Redesigning a minibinder against uridine phosphorylase

A lone histidine marked this site on Bacteroides pyogenes uridine phosphorylase, sitting on a helix where a loop of the 78-residue minibinder rested against it.

Target sequence: MPQNYIAMKKYFPSSELIINEDGSVFHLHLKPEMLADKVILVGDPGRVALVASHFENKECEVESREFKTITGTYKGKRITVVSTGIGCDNIDIVVNELDALANIDFGTREEKENFRQLELVRIGTCGGCNPTLR

Starting binder sequence: PEKYEVEAVEYDDDGKKRPVTVSVEVLDEDEDIVLLETEDEDLEFLANVPPARNLRIVIFKKKIRGIKLYTFIIFYSN

Co-folded model of the target and the binder:
């Protein structure tokens, strides 16, 4: 029986990574060039627009269902803001697709030799945290 | 612009915690937009959070392949 070789890089078939015909990831509809290295994750599309209203300029804006993305500049730094929607499954979808955009070569479907240094900041808020009702 | 500091607790991937200071700069009081900055990681980002001195912040730091993921859970009272 043939032995498995030591894999140098992981390969991502279409069953693990869906790339749309236009080269974008399945849920977010983002292409690799649209993604900044600094990313802010917010809960809903309205918060994306609100945060991005403070950008100096906007280089792209994409919206697909609950996933809205704006990439622009703030204080000379390139920033992407993305809405995740609600729930743990949605957050996993977003993080997995951002990882693919940054660290998988979409032409070969292999992990890049050098990973981008993505910094994702997810913000959750809990207002009016009261004692548990009895 | 109004700027102040709040105390936060950061948890790393191993569950080890440490105190950190988060600087808050108020950018838009009407829309609740602040600039948050951490001293250790040089993180600086916009957030839609009410500017309040009684904020309590818990930070979960996680590394996934080449991604640094920071989850800020921000508690505020009415």
């Amino acid at each position: 029986m043939p032995q498995n070789y030591i894999a140098m890089k992981k390969y991502f078939p279409s069953s693990e990574l869906i790339i749309n015909e236009d080269g974008s990831v399945f849920h977010l509809h983002l292409k690799p060039e649209m993604l900044a290295d600094k990313v802010i994750l917010v809960g809903d599309p309205g918060r994306v627009a609100l945060v991005a209203s403070h950008f100096e300029n906007k280089e792209c804006e994409v919206e697909s269902r609950e996933f809205k993305t704006i990439t622009g500049t703030y204080k000379g730094k390139r920033i992407t803001v993305v809405s995740t929607g609600i729930g743990c499954d949605n957050i996993d979808i977003v993080v997995n697709e951002l990882d693919a955009l940054a660290n998988i070569d979409f032409g070969t479907r292999e992990e890049k030799e050098n990973f981008r240094q993505l910094e994702l900041v997810r913000i959750g808020t809990c207002g009016g945290c009261n004692p548990t009702l009895r | 612009p109004e700027k102040y500091e709040v105390e936060a607790v950061e948890y790393d991937d191993d569950g080890k915690k440490r105190p950190v200071t988060v600087s808050v700069e108020v950018l838009d009081e009407d829309e609740d937009i602040v600039l948050l900055e951490t001293e250790d990681e040089d993180l600086e980002f916009l957030a839609n959070v009410p500017p309040a001195r009684n904020l309590r912040i818990v930070i979960f730091k996680k590394k996934i392949r080449g991604i640094k993921l920071y989850t800020f859970i921000i508690f505020y009272s009415n």

All structures here were computed, and each change in binding was judged from a model's view of the interface, with nothing measured at the bench.

That histidine was target H54. Elsewhere, the binder strand from I67 to Y76 paired through backbone hydrogen bonds with the target stretch from L118 to G128. Binder F45 and L46 lay against hydrophobic target side chains, while binder E44, N48 and R65 supplied polar contacts. Each design was made from the best one so far, the incumbent, and compared with it.

1. The substitution I33->F put an aromatic ring in the binder loop, where isoleucine had touched target L50 and H54. Computed binding went down sharply, and the starting design remained the incumbent. The model could no longer place the binder reliably, so there were no new contacts to inspect. The ring may have been too bulky to sit against the helix.

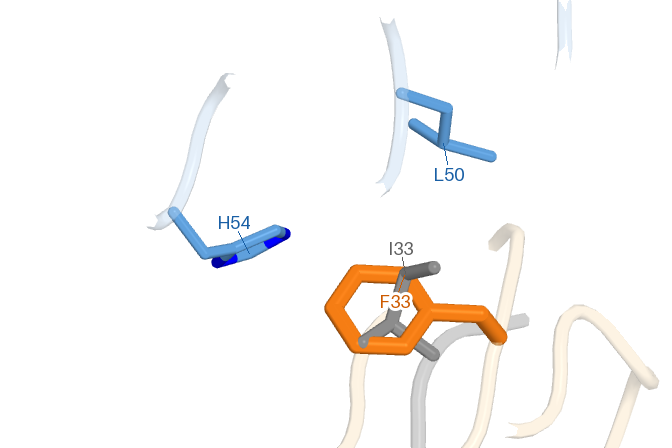
I33->F beside target L50 and H54, with the old side chain in gray, the new one in orange and target residues in blue. Only one of the repeated predictions is pictured each time, with dashes for its possible hydrogen bonds; only those that persist from model to model count as bonds in the text.

2. This design combined I73->A and I74->L in the pairing strand. Binder I73 had only grazed target G124, while I74 had made backbone hydrogen bonds to target G124 and C126. The modelled interaction was essentially unchanged, and neither substitution was kept. Alanine brushed target G124 and P131, and leucine retained the backbone bonds while reaching target I123. Binder Y76, however, lost its contacts with target C126 and G127, so gains and losses may have cancelled.

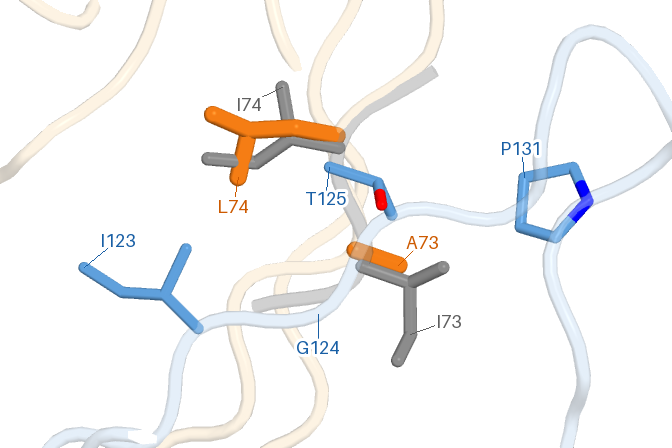
I73->A and I74->L near target I123, G124, T125 and P131.

3. L69->A shortened a side chain of the pairing strand that had rested on target L120. The design underperformed badly in silico. Alanine still touched L120, and elsewhere binder R56 met target P131 while binder E44 lost its salt bridge to target K75. A methyl group probably buried much less of this hydrophobic surface than leucine had.

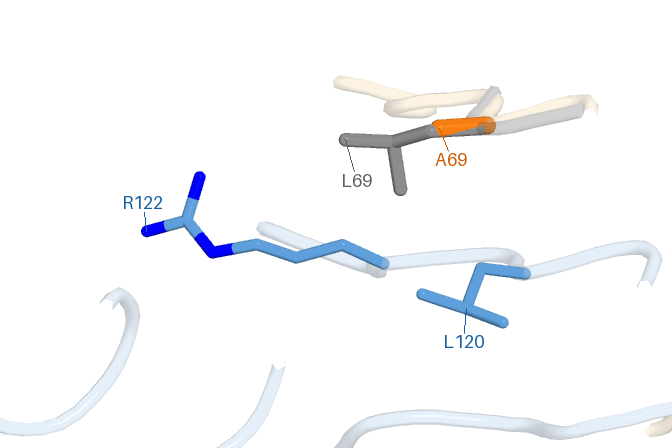
L69->A with target L120 and R122.

4. L69->I exchanged the same leucine, the partner of target L120, for its isomer. Computed binding went down, and leucine stayed. Isoleucine also touched L120, so the contacts alone did not explain the drop. Its branch lies closer to the backbone, which may have given a poorer fit despite equal size.

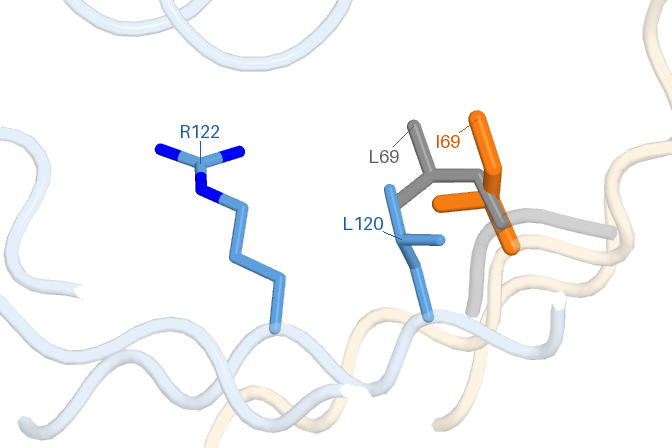
L69->I with target L120 and R122.

5. I33->D introduced a negative charge where the binder's isoleucine had leaned on target L50 and H54. The modelled interaction got weaker. Aspartate reached only L50, and binder L46 parted from target F55, although binder G66 gained a backbone hydrogen bond to target L118. A short, charged group is costly to remove from water and probably made a poor cover for this face of the helix.

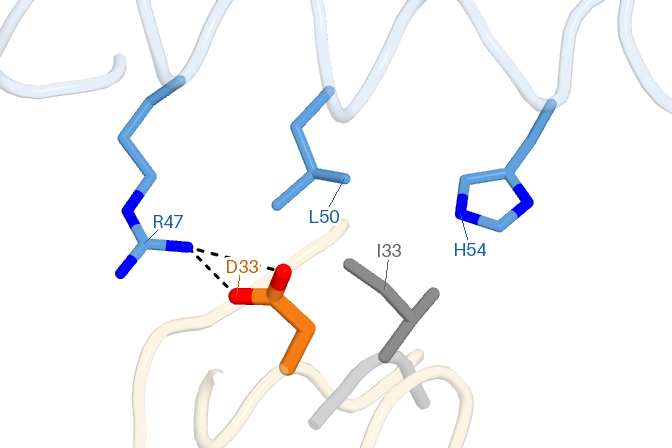
I33->D near target R47, L50 and H54.

6. I74->F enlarged a binder strand residue that had engaged target G124 and C126 only through its backbone. Computed binding went up, and this design became the incumbent. Phenylalanine kept those bonds and lay against target I123 and T125. Binder I73 also settled onto target G124, while binder Y76 gave up its packing against target C126 and G127 and its backbone bond to G128. The ring probably helped by covering surface that isoleucine had not reached.

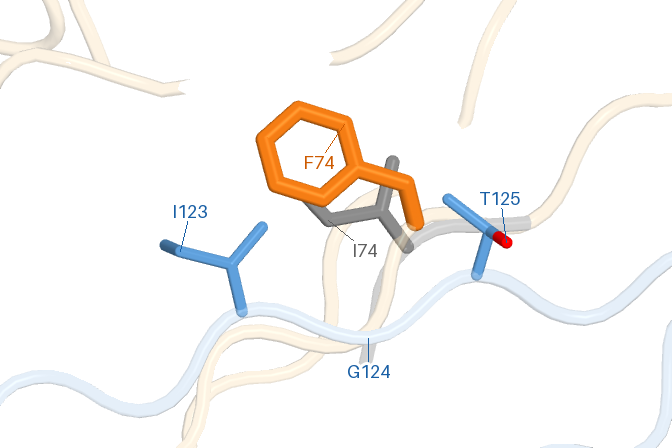
I74->F alongside target I123, G124 and T125.

7. L46->I moved the branch point of a binder strand residue nestled among target V51, F55 and Y74. By the model, this design was less likely to bind, and it was set aside. Isoleucine held on to V51 and Y74 but missed F55, while binder R65 added packing against target E111. Leucine's shape seemed better able to reach into this aromatic patch.

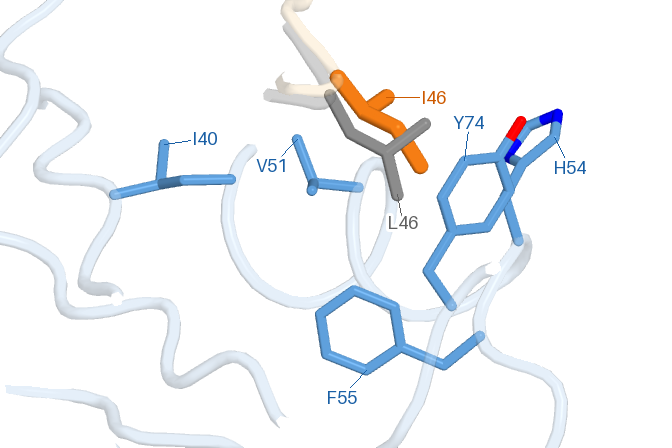
L46->I among target I40, V51, H54, F55 and Y74.

8. F60->L and R65->K were made together. Binder F60, in a strand, had no lasting contact with the target, whereas loop residue R65 lay against target D99 and F115 and formed salt bridges with D99 and E111. The modelled interaction got much weaker, and both were dropped. No dependable bound arrangement emerged. Lysine may have failed to span both acids as arginine's broad tip did, or losing F60 may have disturbed the binder's fold.

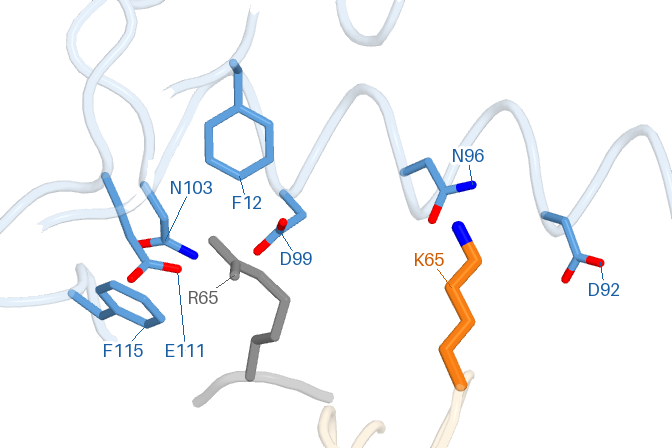
R65->K, overlaid on the earlier design's pose, near target D99, E111 and F115.

9. N48->Q lengthened a binder loop residue that had touched target L50 and hydrogen-bonded to target R47 through both backbone and side chain. Computed binding fell steeply. Glutamine kept the L50 contact but neither bond, and binder K68 picked up a contact with target E119. Letting go of R47 was the likely cost, even though the amide group itself was preserved.

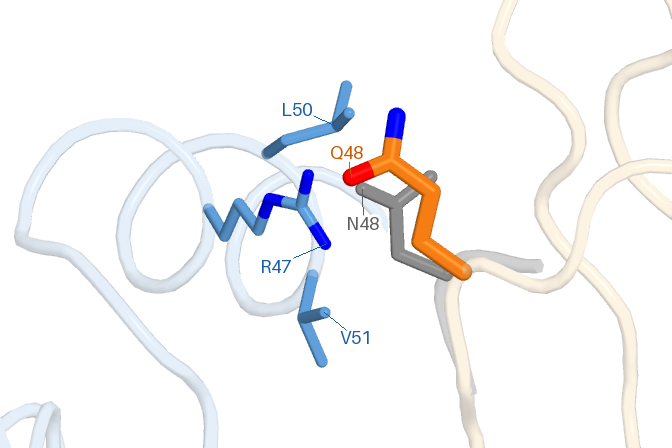
N48->Q beside target R47, L50 and V51.

10. E29->P and L55->I changed two binder loop residues, neither in regular contact with the target. The design outperformed the incumbent in silico and replaced it, carrying both substitutions forward with F74. The new residues also stayed clear of the target, but binder L43 and Y70 now met target E119. Any benefit was presumably indirect, perhaps through loop shape or stiffness, and could not be assigned to either substitution alone.

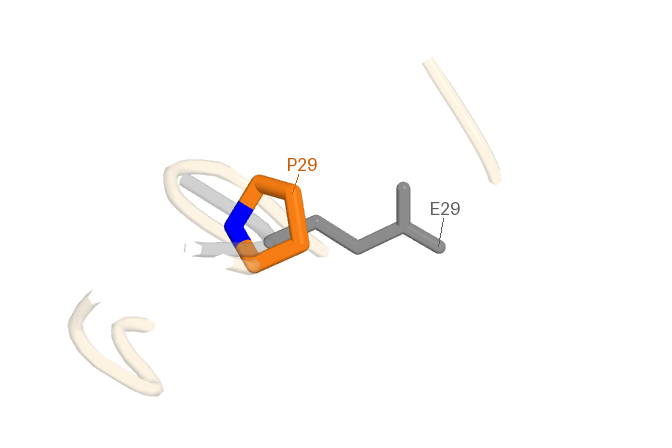
E29->P, with no target residue near enough to be drawn.

11. F74->V replaced the binder ring that covered target I123 and T125 with a small branched side chain. The model rated this design far less likely to bind, so phenylalanine stayed. Valine preserved the backbone bonds to target G124 and C126 but lost both side-chain contacts. Although valine generally suits strands, reach appeared to matter more here.

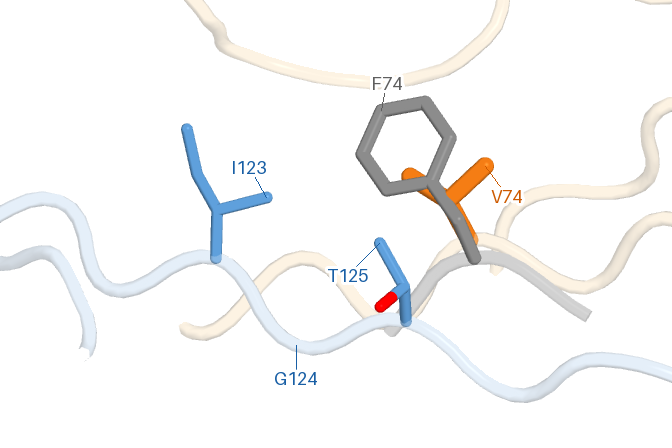
F74->V alongside target I123, G124 and T125.

12. This design paired I33->L with F45->Y. Binder I33 had touched target L50 and H54, and strand residue F45 had sat against target I40, V121 and I123. Computed binding went down by a wide margin. Leucine kept only H54, while tyrosine lost I123 and hydrogen-bonded to target E119. Binder N48 also lost its backbone bond to target R47, as binder G66 gained one to target L118. The new polar contacts apparently did not repay the lost packing, though either substitution could have been responsible.

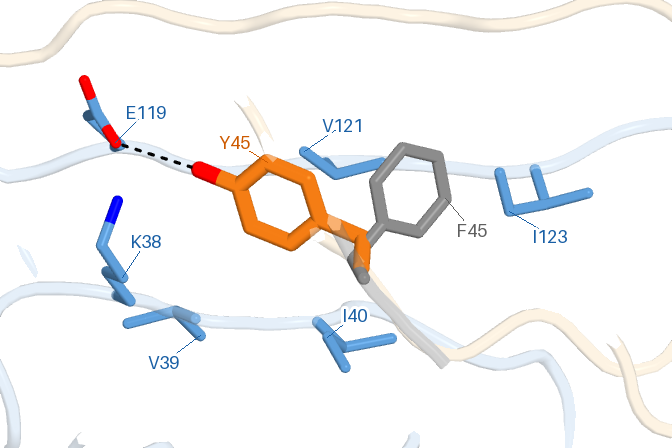
F45->Y near target I40, E119, V121 and I123.

13. A47->I and F75->L altered binder strand residues that had rested on target I123 and C126, respectively. The pair underperformed heavily in silico and was discarded. Both new residues kept those partners, and binder R65 and G66 gained contacts. However, binder F45 left target I123, binder E44 lost its salt bridge to target K75, and binder N48 lost its backbone bond to target R47. Added bulk at position 47 may have displaced these neighbours, but its effect was not isolated.

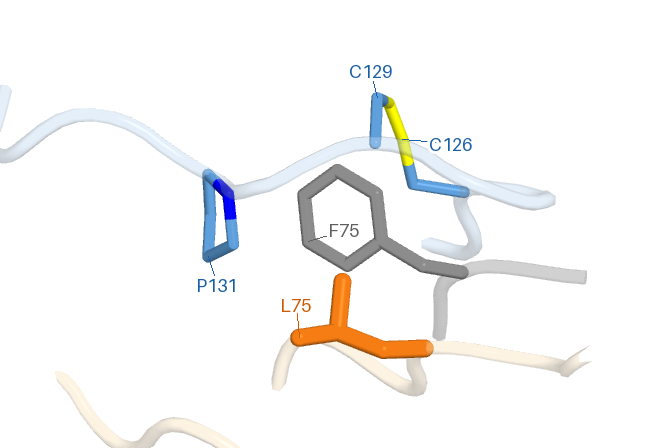
F75->L with target C126, C129 and P131.

14. N48->F placed a ring where the binder's asparagine had bonded to target R47 and touched L50. The modelled interaction became far weaker. Phenylalanine contacted target V42, R47, L50 and V51 but made no hydrogen bond to R47. The surroundings also shifted: binder I33 left target H54, binder L46 replaced F45 against target I40, and binder E25 took over the salt bridge to target K75 from E44. Broader packing seemingly could not offset the lost bonds and the rearrangement.

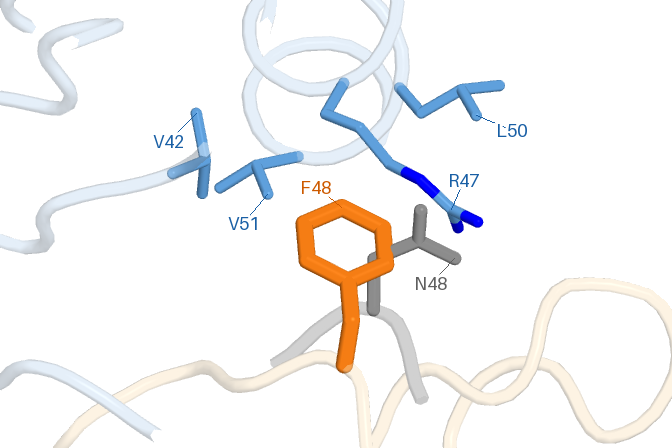
N48->F among target V42, R47, L50 and V51.

15. N48->L removed the binder amide that bonded to target R47, and I67->V trimmed a strand residue lying against target D99, L118 and L120. Computed binding dropped greatly, and the incumbent stood. Leucine touched target R47, L50 and V51 without hydrogen bonding, while valine kept all of isoleucine's partners. The missing R47 bonds were again a plausible cause, although the smaller valine may have contributed.

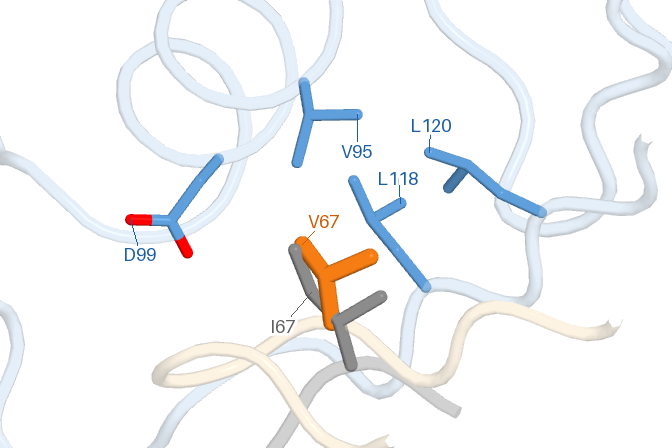
I67->V near target V95, D99, L118 and L120.

16. R65->M and K68->H replaced two positively charged binder residues. R65 had bridged target D99 and E111 and rested on F115, while K68 had made backbone bonds to target L118 and L120. The result was much less likely to bind, by the model. Methionine retained only F115, and histidine kept the backbone bonds and added a hydrogen bond to target Q117. Binder L43 and Y70 also parted from target E119. Losing the salt bridges probably hurt, but neither substitution was tested alone.

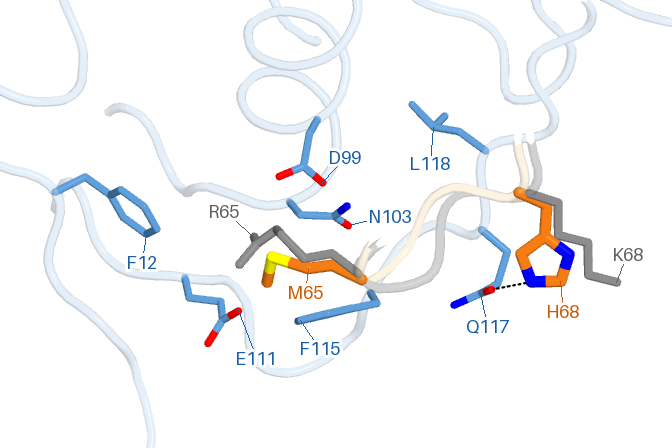
R65->M and K68->H with target D99, E111, F115, Q117 and L118.

17. N48->P constrained the binder loop where asparagine had touched target L50 and bonded to R47. The modelled interaction got stronger, making this design the incumbent. Proline gave up the side-chain hydrogen bond but kept the backbone one to R47, and fitted against target V42, R47, V51 and I123. Binder L27 and E31 engaged target H54, and binder F75 reached target C129, while E31 left target L50 and binder Y70 left target E119. Proline probably helped by adding compact hydrophobic contact while preserving the backbone bond that glutamine, phenylalanine and leucine had all lost.

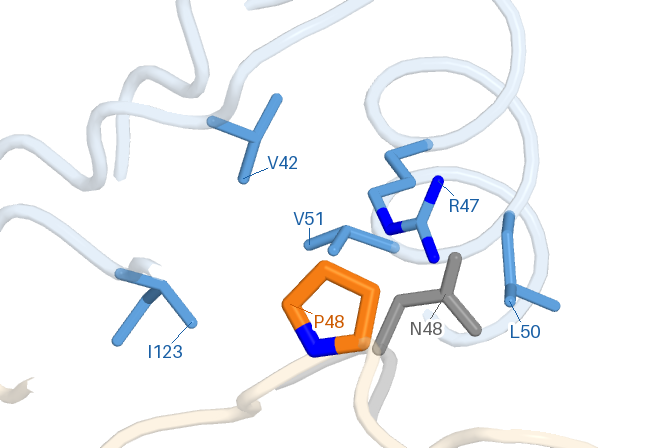
N48->P among target V42, R47, L50, V51 and I123.

Design 17 was the best overall. It carried E29->P, N48->P, L55->I and I74->F, and far outperformed the starting binder in silico.

Final binder sequence: PEKYEVEAVEYDDDGKKRPVTVSVEVLDPDEDIVLLETEDEDLEFLAPVPPARNIRIVIFKKKIRGIKLYTFIFFYSN

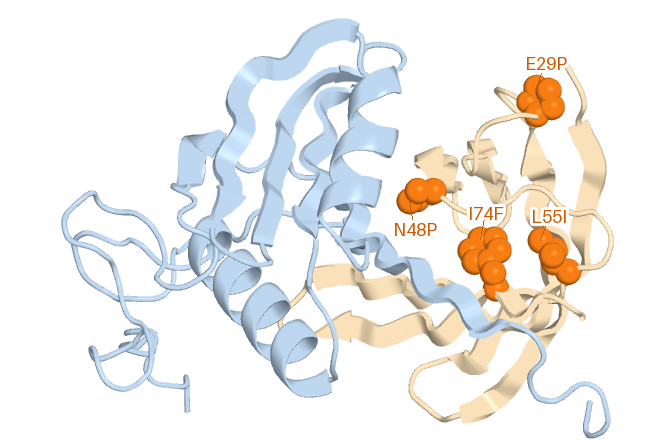
The whole final complex, with the target in pale blue, the binder in pale orange and the side chains that differ from the start as orange spheres.

For this target, the predictions favored a binder strand paired backbone to backbone with target L118 through G128, supported by well-fitted hydrophobic side chains. On the binder, that meant leucine at 69 against target L120, phenylalanine at 74 over target I123 and T125, leucine at 46 reaching target F55, and isoleucine at 33 against target L50 and H54. At binder position 48 they favored proline, which combined close packing with a backbone bond to target R47.

With less certainty, because the evidence came from paired substitutions, they favored keeping binder R65 between target D99 and E111, phenylalanine at 45 and a small alanine at 47, and adopting P29 together with I55. They disfavored shrinking positions 69 or 74, putting an aromatic ring or an acid at 33, and giving up all hydrogen bonding to target R47. Even exchanging leucine for isoleucine at 46 or 69 lowered computed binding, which suggested that these spots depended on side-chain shape as well as hydrophobicity.